# Mutating a minibinder against septicolysin

The target was septicolysin from Acinetobacter.

Target sequence: MTIAEALLLRIELITKRDALQQRINNNLLIKSDAKLEDAPHILIREAFSVNREIYELTNRIEATNAVTKTIHGRKVLNVLADRKALLNQQRIIQQAIDKINVDYHLYKQDASWIHTITMNDLQKHYDEVTAQLHQCNLEIFASNWQIDLI

Starting binder sequence: MREDLAEELADLAEELARKQKKAPSPAFAPAFDKVMGAMFGDDPEAGAKALQSLIARMKKLLSEEDDDDDE

The two are predicted to dock like this:
């Protein structure tokens, strides 16, 4: 199976683990006159089995990424690191945007406060980072369908 | 469900690898990037639940770009 198919399978397994968690939670306490539908210890064992599958699959994905290049000849790990850096750049700018919106509301009647960067400048930086992130995602996605899991 | 989504994403991968086809909807890039975020587990707990909704939105955008409604 390809890396992309493995990522989709991992999401399915995570969804299954979440469903098992809800069933565990719903069977911890019952009314004294009710019948227990599922024993929590059985559900926990099943959840642990699914959890093991998730991390076995994750280990295979990471091992594959460590030895693979993208369709552009870049190491997959380097493109993934660039992607994480861009996500953090987005977060930094978004936090500044959120803060300047809050400060504007609180200080709009006090002329002793000035903005040192405009909302337009913040939005421009956000859009530039977003465009770079999109190119990173395109490169990774295209490669993920051509690379088989080891 | 999973196999249908895998086929749709595989078709997308082939199209993207073949060429940068022109000018998808302005909504496509943000939707695609959210699918990628969910697939990579940028937010692991929200990612599993949100992925189904994000893929459905992206499939709708792919439909609109291709055949049904160019004119």
């Amino acid at each position: 199976m390809t890396i992309a198919e493995a990522l989709l399978l991992r999401i399915e397994l995570i969804t299954k683990r979440d469903a098992l968690q809800q069933r565990i939670n719903n069977n911890l306490l019952i009314k004294s006159d009710a019948k227990l539908e599922d024993a929590p210890h059985i559900l926990i064992r099943e959840a642990f089995s699914v959890n093991r599958e998730i991390y076995e699959l994750t280990n295979r994905i990471e091992a594959t990424n460590a030895v693979t290049k993208t369709i552009h000849g870049r190491k997959v790990l380097n493109v993934l690191a660039d992607r994480k850096a861009l996500l953090n750049q987005q977060r930094i700018i978004q936090q500044a945007i959120d803060k300047i919106n809050v400060d504007y509301h609180l200080y709009k009647q006090d002329a002793s406060w000035i903005h040192t960067i405009t909302m337009n400048d913040l939005q421009k930086h956000y859009d530039e980072v977003t465009a770079q992130l999109h190119q990173c995602n395109l490169e990774i996605f295209a490669s993920n369908w051509q690379i088989d899991l080891i | 469900m999973r196999e249908d989504l895998a086929e749709e994403l595989a078709d997308l991968a082939e199209e993207l690898a073949r060429k940068q086809k022109k000018a998808p909807s302005p909504a496509f890039a943000p939707a695609f990037d959210k699918v990628m975020g969910a697939m990579f587990g940028d937010d692991p707990e929200a990612g599993a639940k949100a992925l189904q909704s994000l893929i459905a939105r992206m499939k709708k955008l792919l439909s609109e770009e291709d055949d049904d409604d160019d004119e």

All structures and binding outcomes here were predicted computationally, not measured.

## Ala13Asn

Ala13Asn left predicted binding about level with the starting design, which remained the baseline. In the binder's first helix, both alanine and asparagine lay against target Phe141 and Trp145, so the larger, polar side chain found no new partner.

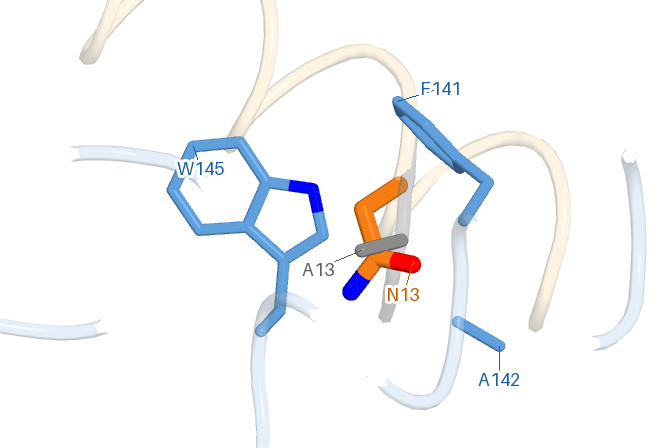
Ala13Asn near target Phe141 and Trp145, with the old side chain gray, the new one orange and target residues blue. Here and below, any dashes link polar atoms that lie close in one sampled model; a bond that most other predictions lack is treated as absent in the text.

## Ala48Leu

Ala48Leu was predicted to boost binding greatly and became the baseline. In the third helix, alanine had only grazed target Ile11 and Thr15, whereas leucine settled against target Leu8, Ile11 and Glu12. Its longer, branched side chain probably buried hydrophobic surface that a methyl group could not reach.

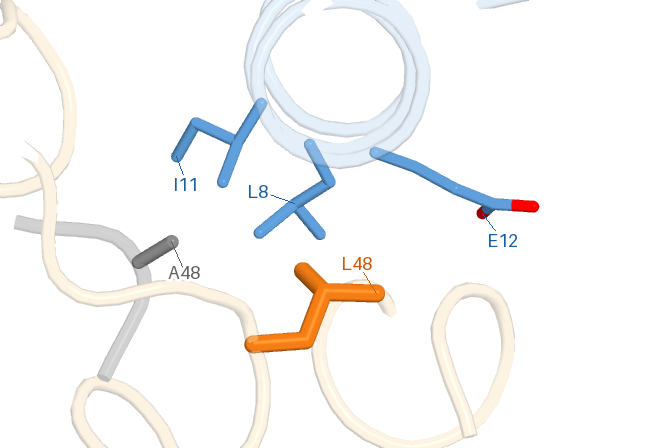
Ala48Leu beside target Leu8, Ile11 and Glu12, with the old binder laid onto the new pose.

## Leu9Asp and Asp33Glu

The Leu9Asp, Asp33Glu mutant came out far behind in the prediction, with no reliable binding arrangement. Binder Leu9, in the first helix, had rested on target Phe141 and Trp145, while Asp33, in the second, had hydrogen-bonded to target His134 and Asn137. Burying a charge against aromatic rings is costly, and a longer acid could misalign hydrogen bonds, so either mutation may have contributed.

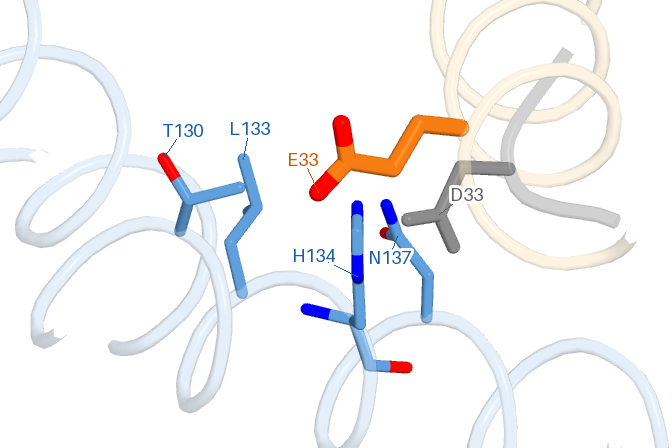
Asp33Glu near target His134 and Asn137.

## Leu9Glu, Leu12Arg and Met36Tyr

Together, Leu9Glu, Leu12Arg and Met36Tyr were expected to give a much weaker binder, and the complex could not be modelled with confidence. All three original residues had touched target Phe141, with second-helix Met36 also reaching target Asn137, Ile140 and Trp145. Adding charges and a bulky ring plausibly disrupted this hydrophobic cluster, though the individual effects could not be separated.

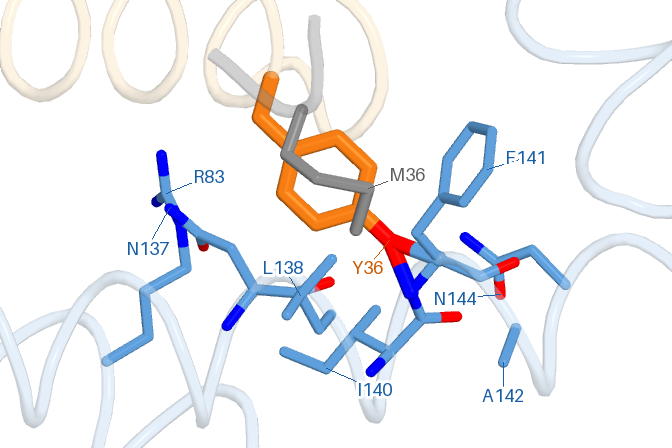
Met36Tyr near target Asn137, Ile140 and Phe141.

## Ala13Asn and Phe40Leu

Combining Ala13Asn with Phe40Leu scored above the baseline in the prediction, and both were carried forward. Asn13 touched target Trp145 as well as Phe141. In the second helix, Leu40 kept target Arg83 and Ile140 but gave up the phenylalanine's contacts with Leu80 and Trp145, and binder Met39 left target Leu7.

These contacts did not readily explain the gain. The earlier neutral result for Ala13Asn hinted at a role for Leu40, but it came from a different background.

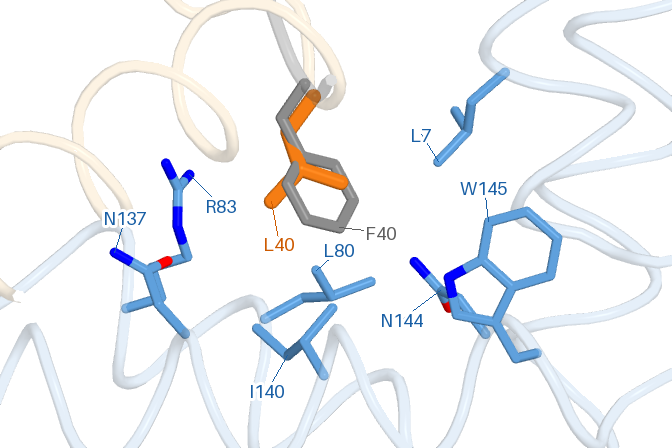
Phe40Leu near target Leu80, Arg83 and Ile140.

## Gly37Ser, Ala38Ile and Met39Gln

Predicted binding diminished sharply with Gly37Ser, Ala38Ile and Met39Gln, leaving no trustworthy pose. Of these second-helix residues, Gly37 had skimmed target Arg83, Ala38 had skimmed target Ile11, and Met39 had leaned on target Leu8. A polar glutamine may have suited that leucine poorly, or the larger neighbours may have crowded the interface.

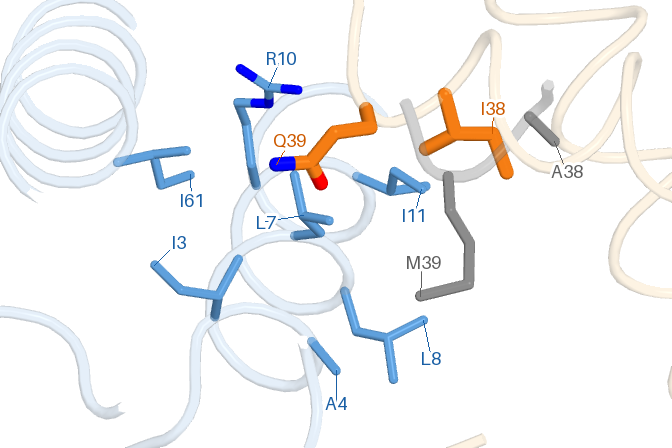
Met39Gln and Ala38Ile near target Leu7, Leu8 and Ile11, with the mutant laid onto the earlier pose.

## Gly47Ile

Gly47Ile was predicted to bind far worse. Both residues made only glancing contact with target Ile11 and Thr15, and binder Met39 actually gained target Leu7, so the contacts did not account for the drop. The loop leading into the third helix may have needed a backbone shape that glycine adopts easily and a β-branched residue resists.

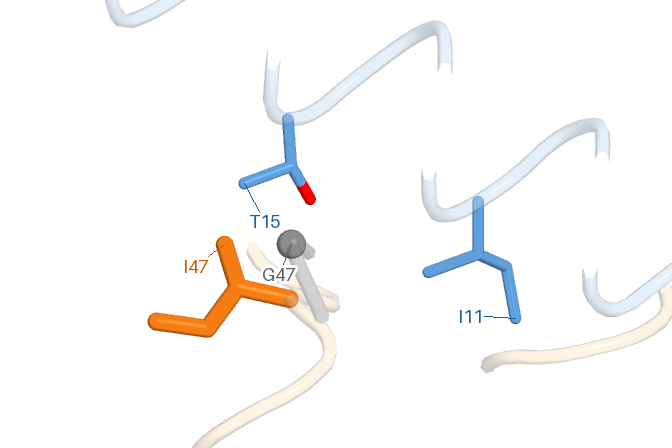
Gly47Ile near target Ile11 and Thr15.

## Arg2Glu and Pro44Arg

With Arg2Glu and Pro44Arg, the design fell far behind in the prediction. Arg2, in the first helix, had lain along target Leu8, Leu9 and Glu12 and formed a salt bridge with that glutamate. Loop residue Pro44 had brushed target Ile14. Neither replacement held a consistent contact, and the binder also lost Leu12's contact with target Phe141 and Leu48's backbone hydrogen bond to target Thr15.

Repulsion from target Glu12 was a likely contributor, although removing the proline could also have loosened the loop.

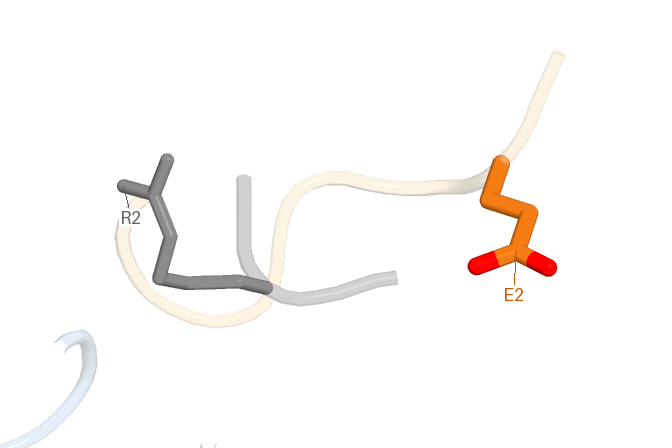
Arg2Glu, with the old binder laid onto the new pose and no target residue close enough to draw.

## Phe32Trp

Phe32Trp was expected to be a much weaker binder. From the second helix, phenylalanine had fitted among target His134, Asn137, Leu138 and Phe141, but tryptophan kept only His134 and Phe141. Binder Leu12 also lost target Phe141, Leu40 lost target Ile140, and Met39 shifted from target Leu8 to Ala4. The indole apparently fitted the site poorly and disturbed the surrounding packing.

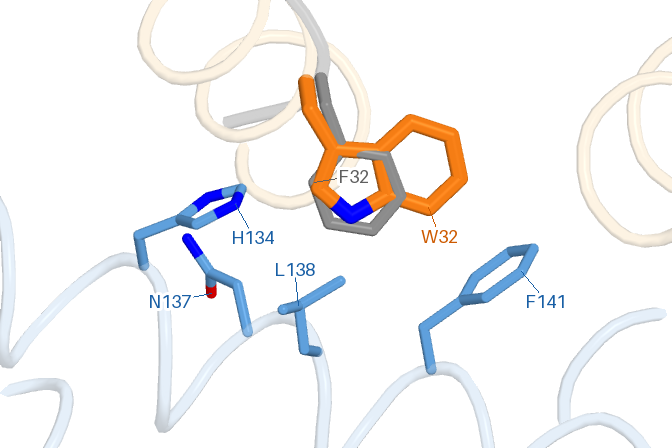
Phe32Trp among target His134, Asn137, Leu138 and Phe141.

## Phe32Met and Leu51Val

The prediction put Phe32Met with Leu51Val below the baseline. Methionine retained target His134, Leu138 and Phe141 but missed Asn137, while position 51, in the third helix, stayed at the fringe of target Leu8 and Ile11. Binder Met39 and Leu40 gained contacts, but Leu48 lost its hydrogen bond to target Thr15. A flexible chain may have filled the site less well than a flat ring, though the valine could have shared the blame.

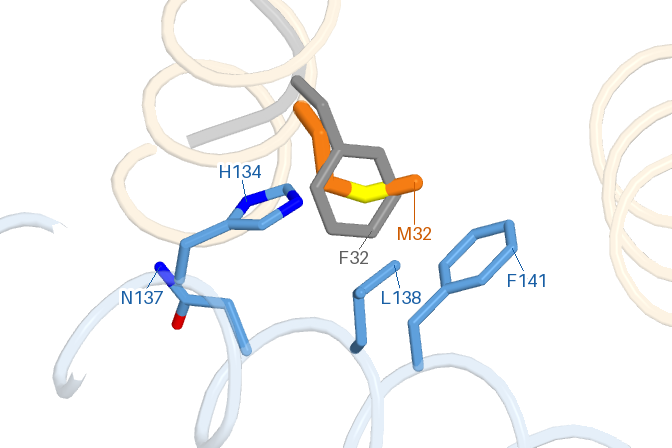
Phe32Met among target His134, Asn137, Leu138 and Phe141.

## Asn13Leu and Asp33Glu

Asn13Leu plus Asp33Glu was predicted to diminish binding severely. Leu13 met the same target rings as asparagine, Phe141 and Trp145. Glu33, however, lost the hydrogen bonds to target His134 and Asn137 and merely brushed that region. This suggested that the extra methylene misplaced the carboxylate, although Asp33Glu was never tested alone.

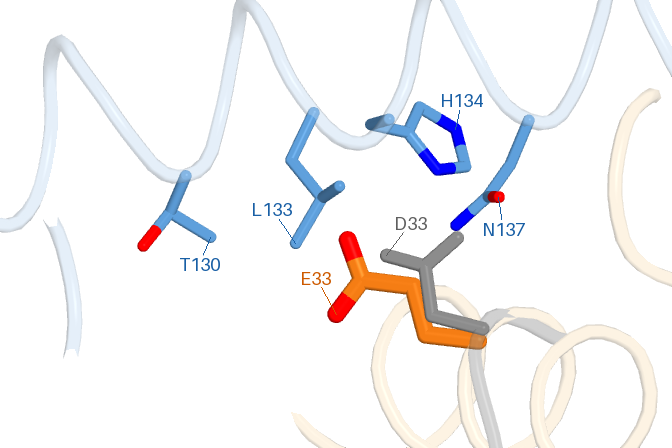
Asp33Glu near target Leu133, His134 and Asn137.

## Ala6Gly, Leu16Gly and Phe32Lys

The mutant carrying Ala6Gly, Leu16Gly and Phe32Lys scored far below the baseline, without a dependable predicted pose. Binder Ala6 had lightly touched target Leu8 and Trp145, and Leu16 had rested on target Phe141. The glycines may have destabilized the first helix, while lysine brought a charge to the largely hydrophobic site of binder Phe32.

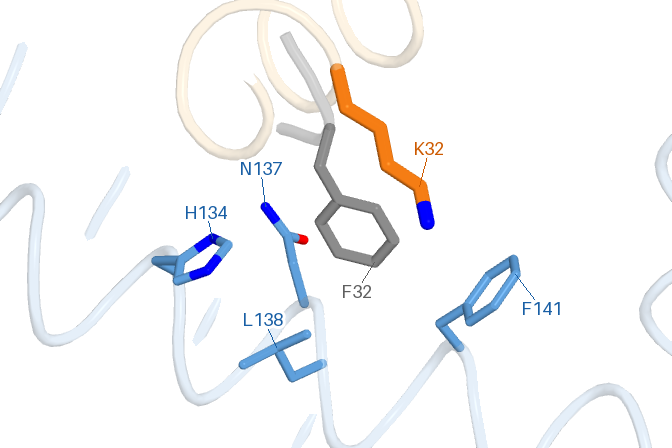
Phe32Lys near target His134, Leu138 and Phe141, with the mutant laid onto the earlier pose.

## Phe32Ile and Asp33Asn

Pairing Phe32Ile with Asp33Asn gave much worse predicted binding. Ile32 lost target Asn137 and Leu138, whereas Asn33 still hydrogen-bonded to target Asn137 and to the backbone of His134. Elsewhere, binder Leu40 traded target Ile140 for Leu7, and Leu48 lost its bond to target Thr15. Keeping hydrogen bonds at position 33 was therefore not enough, and the missing ring, the missing charge or both may have mattered.

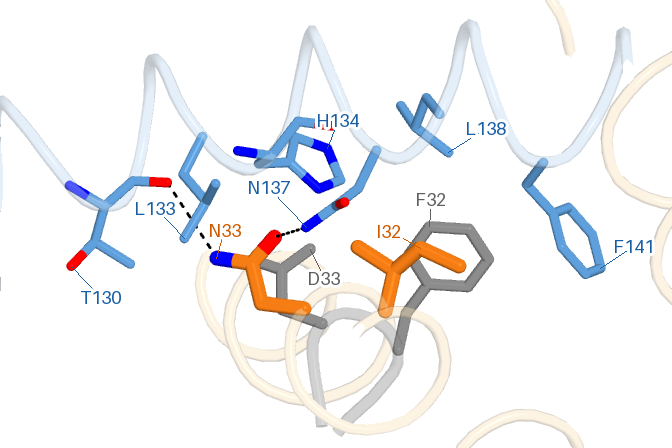
Phe32Ile and Asp33Asn near target His134, Asn137, Leu138 and Phe141.

## Ala29Gln, Asp42Glu and Asp67Ala

Ala29Gln, Asp42Glu and Asp67Ala together came out behind in the prediction. Second-helix Gln29 still touched target His134, loop residue Glu42 preserved the salt bridge to target Arg83, and position 67 in the tail had no lasting contact either way. The decline may have been indirect, since binder Leu40 lost target Ile140 and Leu48 lost its bond to target Thr15.

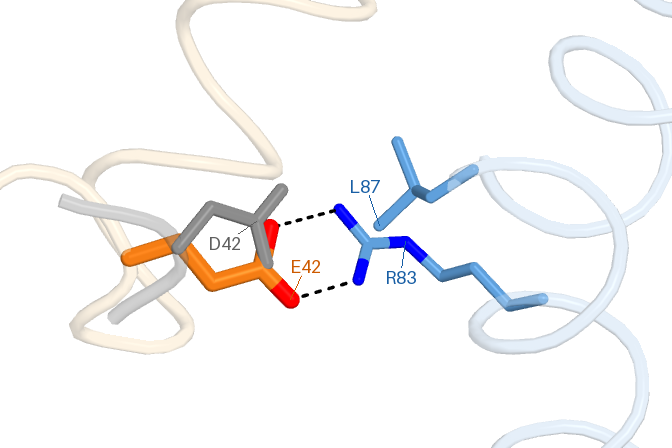
Asp42Glu near target Arg83 and Leu87.

## Ala10Arg, Leu12Phe and Ala38Ile

Ala10Arg, Leu12Phe and Ala38Ile were predicted to boost binding, and all three entered the baseline. In the first helix, Arg10 kept the contact with target Trp145 and added a salt bridge to target Glu5. Phe12 took over leucine's contact with target Phe141, and Ile38 remained marginal to target Ile11.

The salt bridge was an attractive explanation, but no mutant isolated it. Binder Leu48 lost its bond to target Thr15 here too, so that bond was evidently not essential to a favorable prediction.

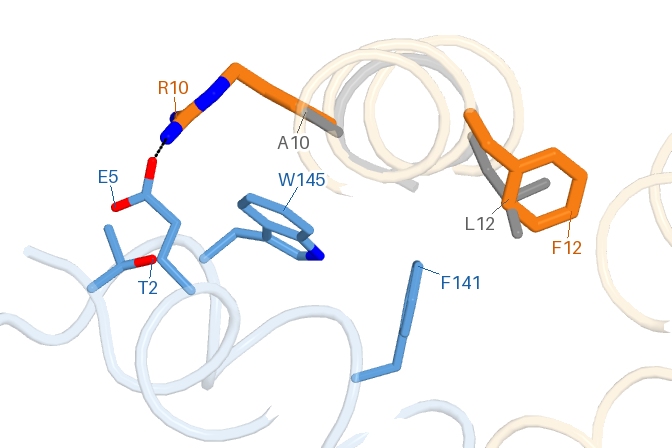
Ala10Arg and Leu12Phe near target Glu5, Phe141 and Trp145.

## Phe12Met and Leu51Val

Phe12Met with Leu51Val made little difference to predicted binding and was not kept. Met12 no longer held target Phe141, Val51 grazed only target Ile11, and binder Met39 picked up target Leu7. Unless these effects cancelled, neither the ring at 12 nor the leucine at 51 was crucial.

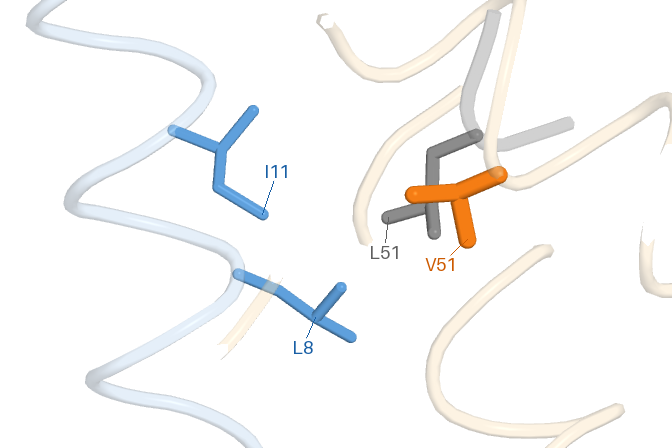
Leu51Val near target Leu8 and Ile11.

## Lys22Asp

Lys22Asp roughly tied with the baseline in the prediction and was not adopted. Neither side chain at this binder loop position engaged the target consistently, which probably explained why reversing the charge mattered so little.

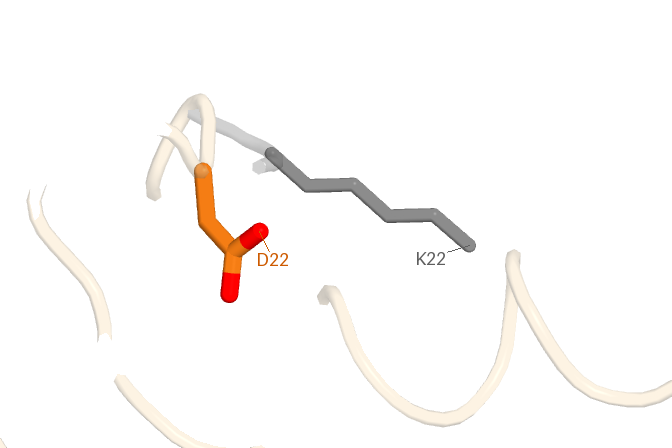
Lys22Asp, with no target residue close enough to draw.

## Leu40Asn

Leu40Asn was expected to be a weaker binder. Leucine had touched target Leu80, Arg83 and Ile140, but asparagine kept only Arg83. The polar amide probably could not replace the hydrophobic packing, even though binder Met39 gained target Ala4 and Leu7.

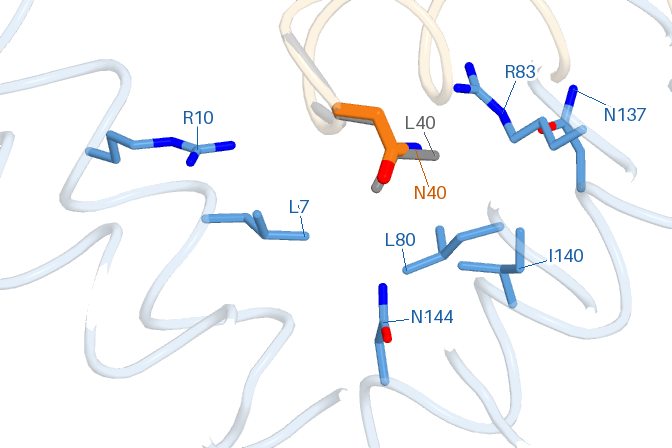
Leu40Asn near target Leu80, Arg83 and Ile140.

## The final design and what the target wants

The best design overall carried Ala10Arg, Leu12Phe, Ala13Asn, Ala38Ile, Phe40Leu and Ala48Leu. It was predicted to bind far better than the starting design, with a confidently modelled interface.

Final binder sequence: MREDLAEELRDFNEELARKQKKAPSPAFAPAFDKVMGIMLGDDPEAGLKALQSLIARMKKLLSEEDDDDDE

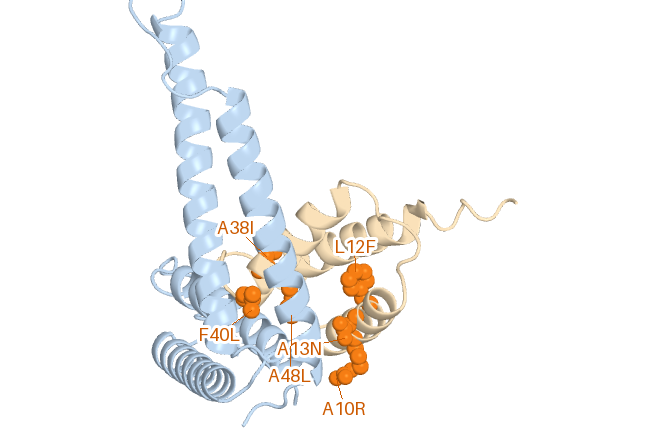
The final complex, with the target pale blue, the binder pale orange and side chains that differ from the start as orange spheres.

The predictions favored hydrophobic coverage of target Phe141 and its neighbours by binder Leu9, Phe32 and Met36. Every mutant that replaced Phe32 fell behind, whereas position 12 appeared more forgiving. Leucine was the preferred residue tested at binder position 40, facing target Leu80 and Ile140. The clearest single gain came from leucine at 48, beside target Ile11.

Around this core, the favored designs paired binder Arg2 with target Glu12, Arg10 with target Glu5, and Asp42 with target Arg83. They also kept the short Asp33 hydrogen-bonded to target His134 and Asn137.

Single mutations argued against tryptophan at binder position 32, asparagine at 40 and isoleucine in place of Gly47. With less certainty, because they came in combinations, the predictions also disfavored acids at 2 and 9, glutamate at 33, glutamine at 39 and glycines in the first helix.